# Shaping a nanobody interface with sugar fermentation stimulation protein B

The target was sugar fermentation stimulation protein B from Gammaproteobacteria, possibly one domain of it. The site was a mostly helical surface with a few loop residues, and the binder was a nanobody (VHH) of 123 residues.

Target sequence: MSDVNSKGSQKKGQLSSTEKNWHRADIIAAIRKQGTTLSELSRQAGLHQRTLYNVLERPWSKAEKIVSDCIGVPVEEIWPERYKSQLMKEK

Starting nanobody: EVQLVESGGRLVRTGGSLRLSCAASGFTSSLKIMGWFRQAPGKEREVVAAIRTKNGGTTHASFVKGRFTISRDNAKNTVYLQMNSLKPEDTAVYYCAATRTFIFSQEEAIDYWGQGTQVTVSS

In silico complex, binder last:
Amino acid sequence: MSDVNSKGSQKKGQLSSTEKNWHRADIIAAIRKQGTTLSELSRQAGLHQRTLYNVLERPWSKAEKIVSDCIGVPVEEIWPERYKSQLMKEK
Amino acid sequence: EVQLVESGGRLVRTGGSLRLSCAASGFTSSLKIMGWFRQAPGKEREVVAAIRTKNGGTTHASFVKGRFTISRDNAKNTVYLQMNSLKPEDTAVYYCAATRTFIFSQEEAIDYWGQGTQVTVSS
Repeated sequence: MSDVNSKGSQKKGQLSSTEKNWHRADIIAAIRKQGTTLSELSRQAGLHQRTLYNVLERPWSKAEKIVSDCIGVPVEEIWPERYKSQLMKEK
Repeated sequence: EVQLVESGGRLVRTGGSLRLSCAASGFTSSLKIMGWFRQAPGKEREVVAAIRTKNGGTTHASFVKGRFTISRDNAKNTVYLQMNSLKPEDTAVYYCAATRTFIFSQEEAIDYWGQGTQVTVSS
């Protein structure tokens, strides 16, 4: 939890960087700042309340878009490591 | 209880620009995300851009590549799509869409649709 304050959400260049995924704590915090939770998003998507948490562990394009919809940040900014080849193709 | 009315679609030449507008009326305080989908002939509707009503955060589909910009006038509950460097591939019916949930990228999650406005880009 302490690393949330060191580099992640507080460095705009780091968050917009093409190098590193957001820390899971920063993703969860961004969702809560919108007034919801990952569990609530999971239920809104028609899934079990724990299911959407899997997006924090592994690539899952549908769930990534749901998180992106919620926090208003593109998937390739939240998870650049997951979209690295797509970013290269789009130049 | 929410109505969305689009305007601005027309015929333009390749390379041209166009601004679409969507006015929301009714119980608009419930809306979490507003934005645009498009549907080309023979294709499924696809998300183009979206804006969060709470903080103004925007997302754009990757095919937009900086050519389109979504914005919102909070006072008027109006959302705009500025479309630049238009290509024939952008020809589609553009739909304003809004949801009361935090999910926008899926057609099935949309609570309110506009009537659609035709954009045609000639070569």

Every statement about binding rests on a computed assessment of a predicted structure, and nothing was measured. Residues are numbered sequentially along each chain, not by an antibody scheme.

In the starting model, the binder's CDR3 loop lay against target residues including Gln34, Leu41, Gln44, Ile66, Asp69 and Cys70, with further contacts from CDR1 and CDR2. Each variant was made from and compared with the current lead, the best design up to that point.

## Side chains against target Asp69

Phe104Lys, in CDR3, was strongly disfavored by the calculation. Phe104 had rested against target Asp69 and hydrogen-bonded to it through its backbone, whereas the variant could not be placed reliably. Lysine might seem a natural partner for aspartate, but a flexible, charged chain was probably a poor substitute for the ring's packing.

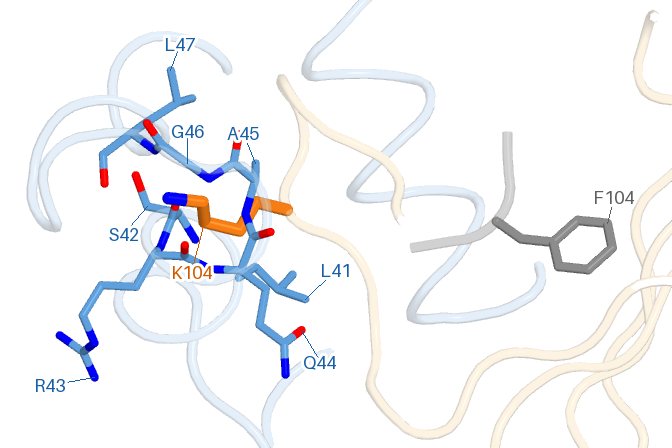
Phe104Lys overlaid on the earlier pose, with the old side chain gray, the new one orange and target residues Leu41 to Leu47 blue. Each close-up shows one of several predicted models, with close polar atoms joined by dashes; the discussion ignores those that don't recur across predictions.

Phe104Tyr scored below the current lead. Tyrosine kept the packing and backbone hydrogen bond with target Asp69, but binder Ile103 lost contact with target Ala45. The added hydroxyl may have nudged the loop out of its fit.

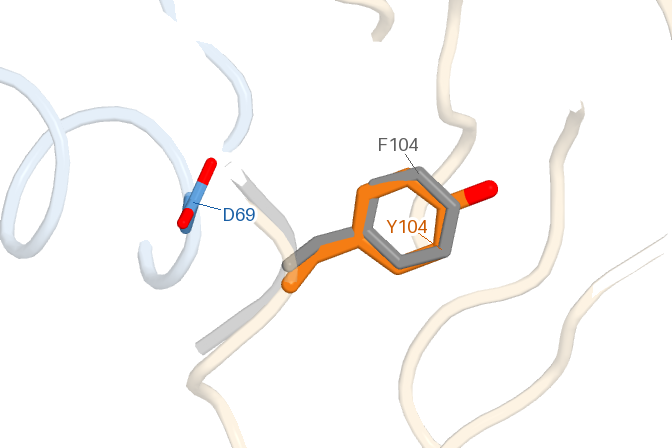
Phe104Tyr beside target Asp69.

In CDR1, Ile33Tyr had a large negative predicted effect. Isoleucine had leaned on target Asp69, and with tyrosine no dependable arrangement of the complex emerged. The aromatic ring may have been too bulky for this position.

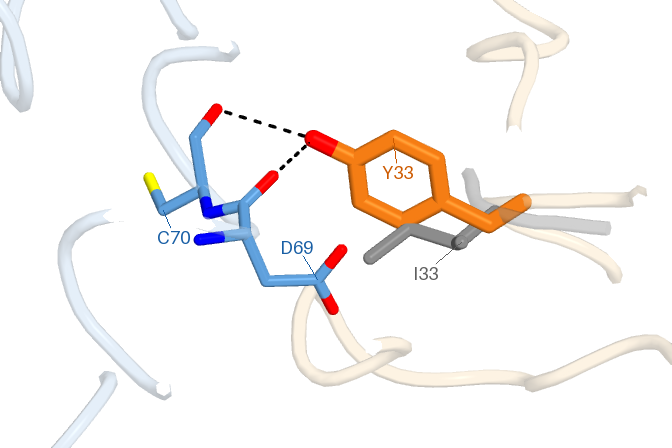
Ile33Tyr with target Asp69 and Cys70.

## CDR3 along the target helices

Gln106Leu came out ahead in the prediction and became the current lead. Glutamine had only grazed target Lys62 and Ile66, while leucine settled against them. Isoleucine and the hydrocarbon stem of lysine offer a nonpolar surface, which plausibly suited leucine better than a polar amide.

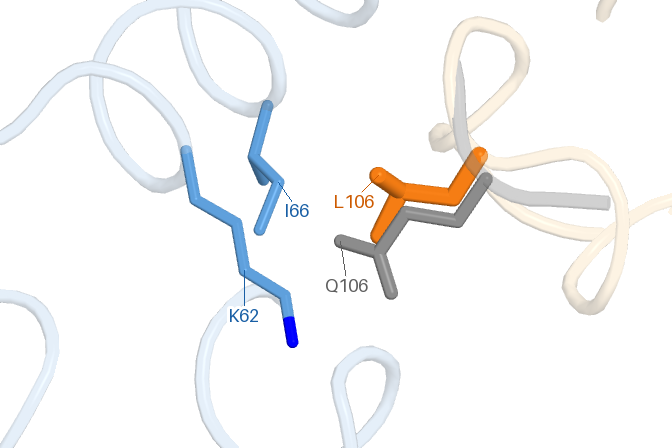
Gln106Leu with target Lys62 and Ile66.

Phe102Leu was predicted to be neutral and was not kept. Leucine still contacted target Gln34, Thr36 and Cys70 and retained the main-chain hydrogen bond with Cys70. It gave up contact with target Leu41 and a backbone hydrogen bond to target Gln44, while binder Lys54 let go of target Lys33 and Gln34. These losses apparently cost little.

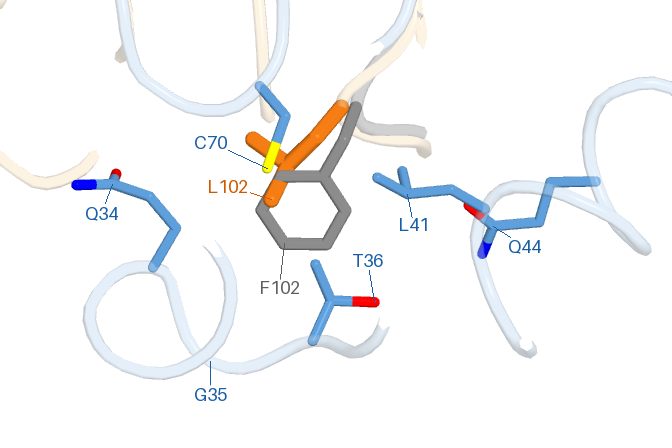
Phe102Leu among target Gln34, Thr36, Leu41, Gln44 and Cys70.

The predicted effect of Glu107Leu was positive, and it joined Leu106 in the current lead. Neither residue at position 107 touched the target consistently, so direct contacts do not explain the gain. An indirect effect on loop shape or charge is possible.

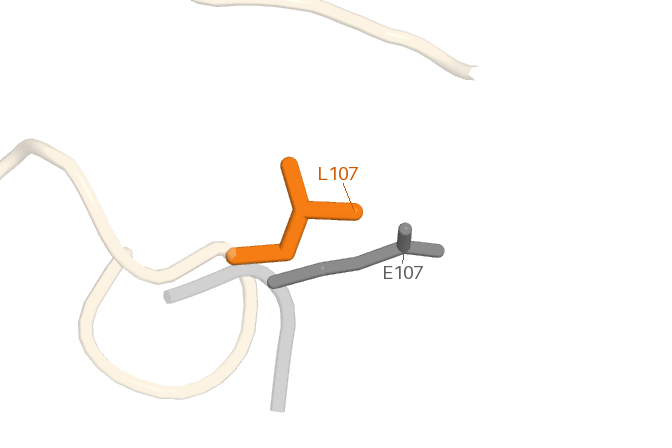
Glu107Leu, with no target residue close enough to be drawn.

## CDR2 and CDR3 around target Gln34 and Asp69

Arg52Gly, in CDR2, scored far below the current lead. Arginine had formed a salt bridge with target Asp69, hydrogen-bonded to its backbone and lain against it and Gly72. Glycine made no lasting contact, and the nanobody shifted. Binder Asn55 gained hydrogen bonds to target Gln34 and Ile71, but binder Lys54 lost its contacts and Phe102 its bond to target Gln44. Removing the side chain probably deprived the loop of support.

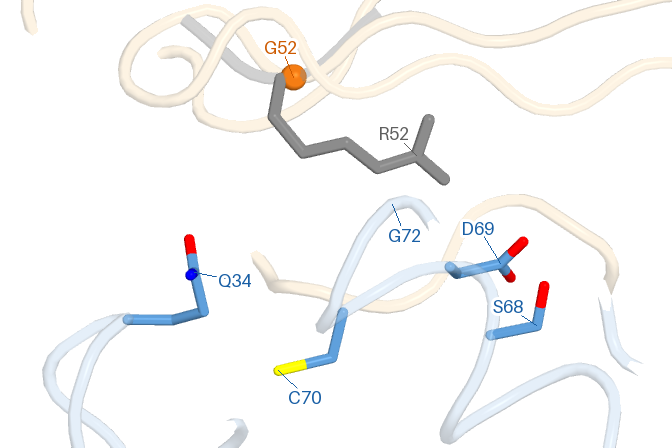
Arg52Gly near target Gln34, Asp69 and Gly72.

Phe102Leu, now tested with Leu107 present, again came out level and was set aside. As before, leucine held on to target Gln34, Thr36 and Cys70 but not Leu41 or Gln44, and the contacts of binder Lys54 disappeared. This patch seemed to accept an aliphatic side chain as readily as an aromatic one.

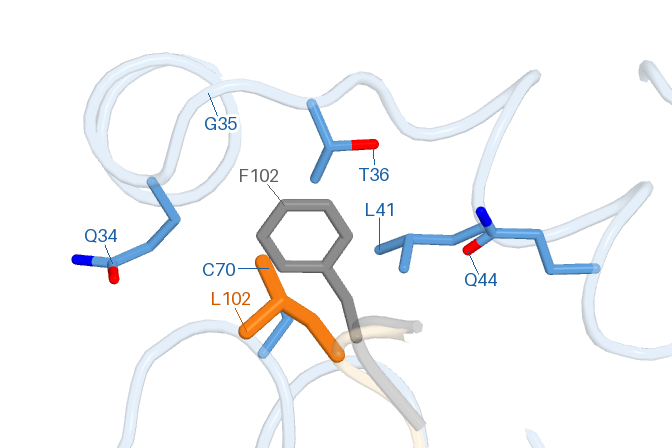
Phe102Leu with target Gln34, Thr36, Leu41, Gln44 and Cys70.

Ser105Ala combined with the reversion Leu106Gln was predicted to be highly deleterious. Alanine kept the backbone hydrogen bond to target Asp69 but lacked the hydroxyl for the side-chain bond. Glutamine merely brushed target Lys62 and Ile66, where leucine had been seated against these and, by now, Ala45. Binder Phe102 also lost its main-chain bond with target Cys70. Either mutation could have contributed, and their shares cannot be separated.

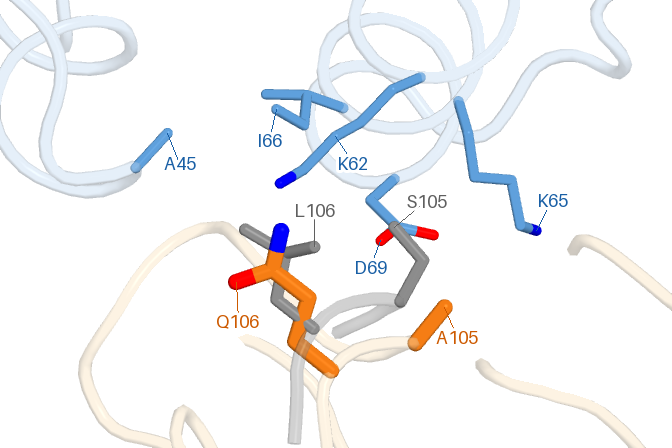
Ser105Ala and Leu106Gln with target Ala45, Lys62, Ile66 and Asp69.

Asn55Arg made no appreciable difference to the prediction and was not adopted. Asparagine had sat at the fringe of target Gln34 and Ile71. Arginine hydrogen-bonded to the backbone of target Lys33, but binder Lys54 lost that same interaction and its contact with target Gln34. One basic residue appeared simply to stand in for its neighbor.

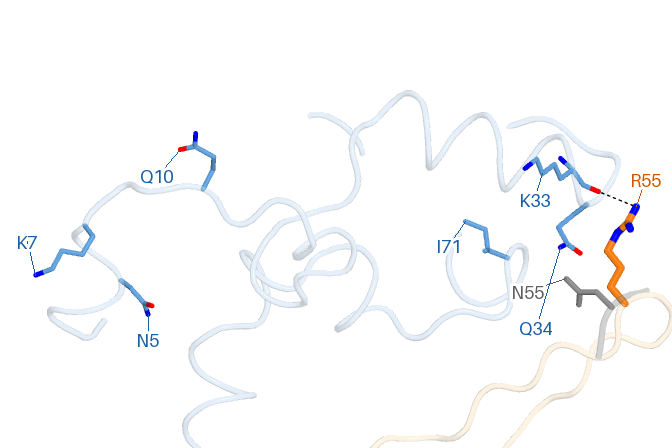
Asn55Arg near target Lys33, Gln34 and Ile71.

Ser105Asn came out far behind in the prediction. Serine had engaged target Asp69 through both backbone and hydroxyl, and the variant had no well-defined placement. Asparagine can also donate hydrogen bonds, so its greater size and different geometry were the likelier problem.

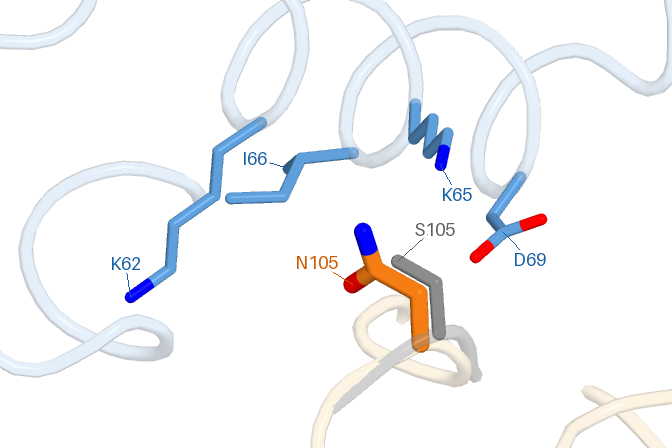
Ser105Asn with target Lys62, Lys65, Ile66 and Asp69.

## CDR3 beside target Leu41 and Gln44

Thr101Ile together with Phe102Leu was favored by the calculation, and both entered the current lead. Isoleucine lay against target Gln44 as threonine had, and Leu102 made the same reduced set of contacts as before. Binder Ile103 now reached target Leu41, while binder Lys54 lost its packing with target Gln34. Since Phe102Leu alone had been neutral in the same background, the gain probably came from the more hydrophobic Ile101, by itself or in concert with Leu102.

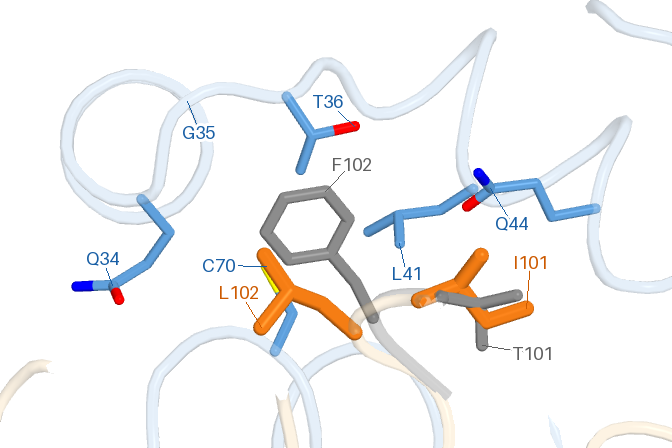
Thr101Ile and Phe102Leu with target Gln34, Thr36, Leu41, Gln44 and Cys70.

For Ile103Lys, the predicted effect was strongly negative. Isoleucine had nestled among target Leu41, Gln44, Ala45 and Ile66, and the lysine variant yielded no trustworthy complex. Burying a charge in this largely nonpolar patch would be expected to be costly.

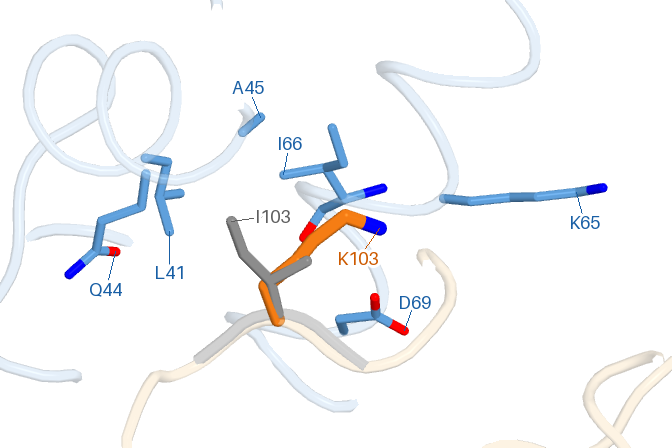
Ile103Lys overlaid on the earlier pose, with target Leu41, Gln44, Ala45 and Ile66.

Ile101Tyr scored far below the current lead. Isoleucine had contacted target Gln44, but with tyrosine the nanobody's position became uncertain. Threonine and isoleucine are both compact and branched at the beta carbon, which suggests that a long aromatic side chain did not fit.

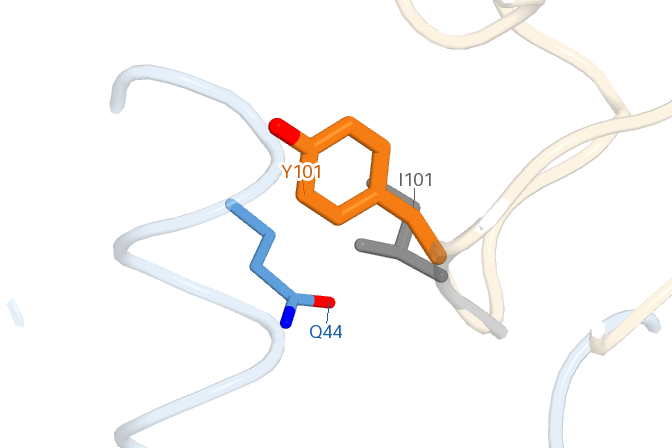
Ile101Tyr beside target Gln44.

## CDR2 near target Gly72

The calculation heavily disfavored Arg52Glu. In the current lead, arginine touched only target Gly72 and no longer formed its salt bridge. The variant found no convincing placement, perhaps because glutamate brought a negative charge close to target Asp69.

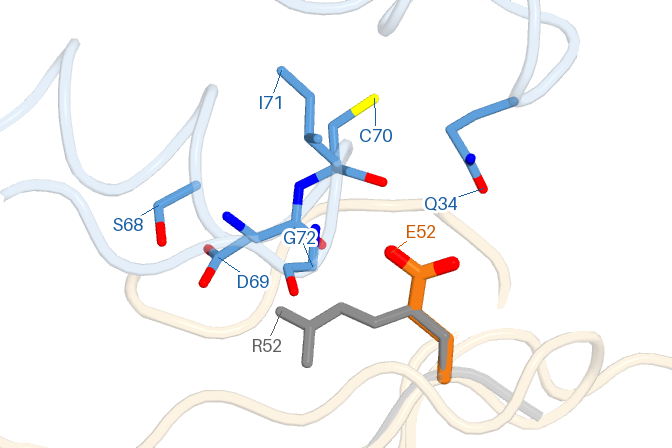
Arg52Glu overlaid on the earlier pose, with target Gln34, Asp69 and Gly72.

Arg52Asn was neutral in the prediction, so arginine stayed. In place of the contact with target Gly72, asparagine hydrogen-bonded to target Gln34 and the backbone of Cys70. Binder Asn55 and Thr59 gained bonds to target Ile71 and Asp69, respectively, while binder Leu102 and Phe104 lost their backbone bonds to the target. These changes may have balanced out, and a positive charge at position 52 was evidently dispensable in this background.

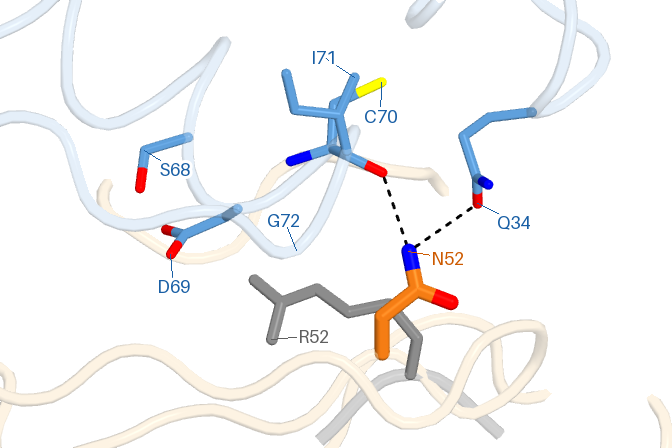
Arg52Asn with target Gln34, Asp69, Cys70 and Gly72.

## CDR3 at target Ile66 and Cys70

The paired reversions Leu102Phe and Leu106Gln came out behind in the prediction. Phenylalanine regained the backbone hydrogen bond to target Gln44, and binder Lys54 again met target Gln34. Glutamine, however, only skimmed target Ile66, giving up leucine's packing there and at Ala45 and Lys62. The earlier single mutations point to position 106 as the likelier cause, although this variant did not isolate it.

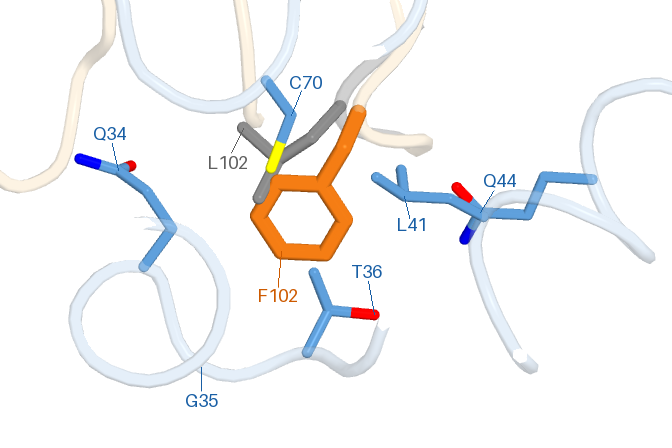
Leu102Phe with target Gln34, Thr36, Gln44 and Cys70.

Leu102Lys was predicted to be severely deleterious. Lysine kept contact with target Gln34 and Cys70, including the main-chain bond, but lost Thr36, while binder Thr59 gained contact with target Pro74. Such small changes hardly explain so large an effect. The cost of stripping water from a charged group, where leucine and phenylalanine had both been accepted, is a plausible reason.

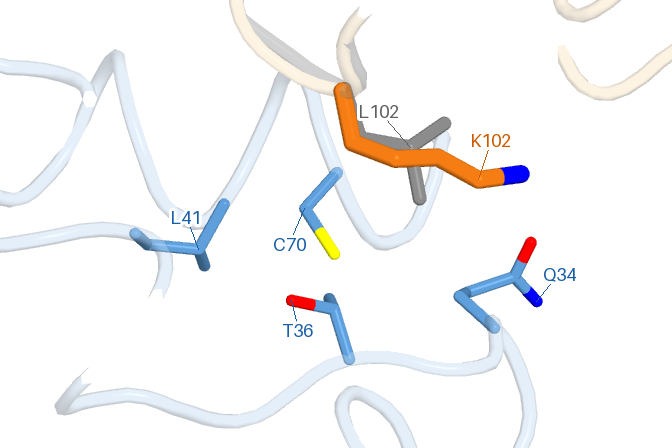
Leu102Lys with target Gln34, Thr36, Leu41 and Cys70.

## The interface as a whole

The best design overall carried Thr101Ile, Phe102Leu, Gln106Leu and Glu107Leu, all in CDR3. It scored far above the starting nanobody, and its interface was predicted with confidence.

Final nanobody: EVQLVESGGRLVRTGGSLRLSCAASGFTSSLKIMGWFRQAPGKEREVVAAIRTKNGGTTHASFVKGRFTISRDNAKNTVYLQMNSLKPEDTAVYYCAATRILIFSLLEAIDYWGQGTQVTVSS

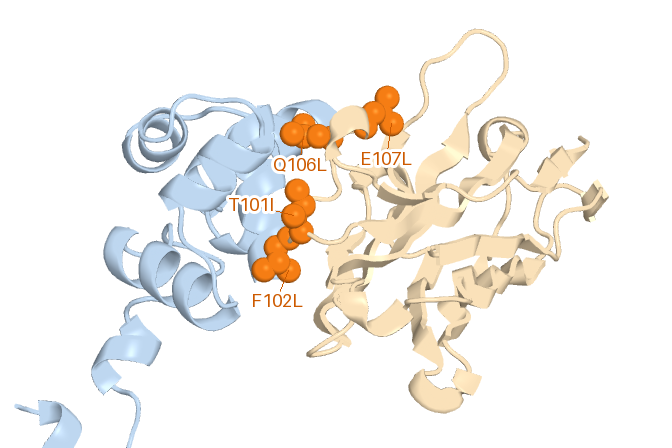
The final complex, with the target pale blue, the binder pale orange and side chains that differ from the start as orange spheres.

Against this target, the predictions favored a largely hydrophobic CDR3 held in register by hydrogen bonds. On the binder, that meant a compact isoleucine at 101 against target Gln44, leucine or phenylalanine at 102 beside target Thr36 and Cys70, isoleucine at 103 among target Leu41, Ala45 and Ile66, and leucine at 106 over target Lys62 and Ile66. Leucine was also preferred to glutamate at 107, without any steady contact.

Target Asp69 was the polar center of the modelled site, met by binder Ile33, the backbone of Phe104, and the backbone and small hydroxyl side chain of Ser105. Binder position 52 accepted arginine or asparagine, both hydrogen-bond donors. The predictions argued against lysine at 102, 103 or 104, tyrosine at 33, 101 or 104, asparagine at 105, and glycine or glutamate at 52.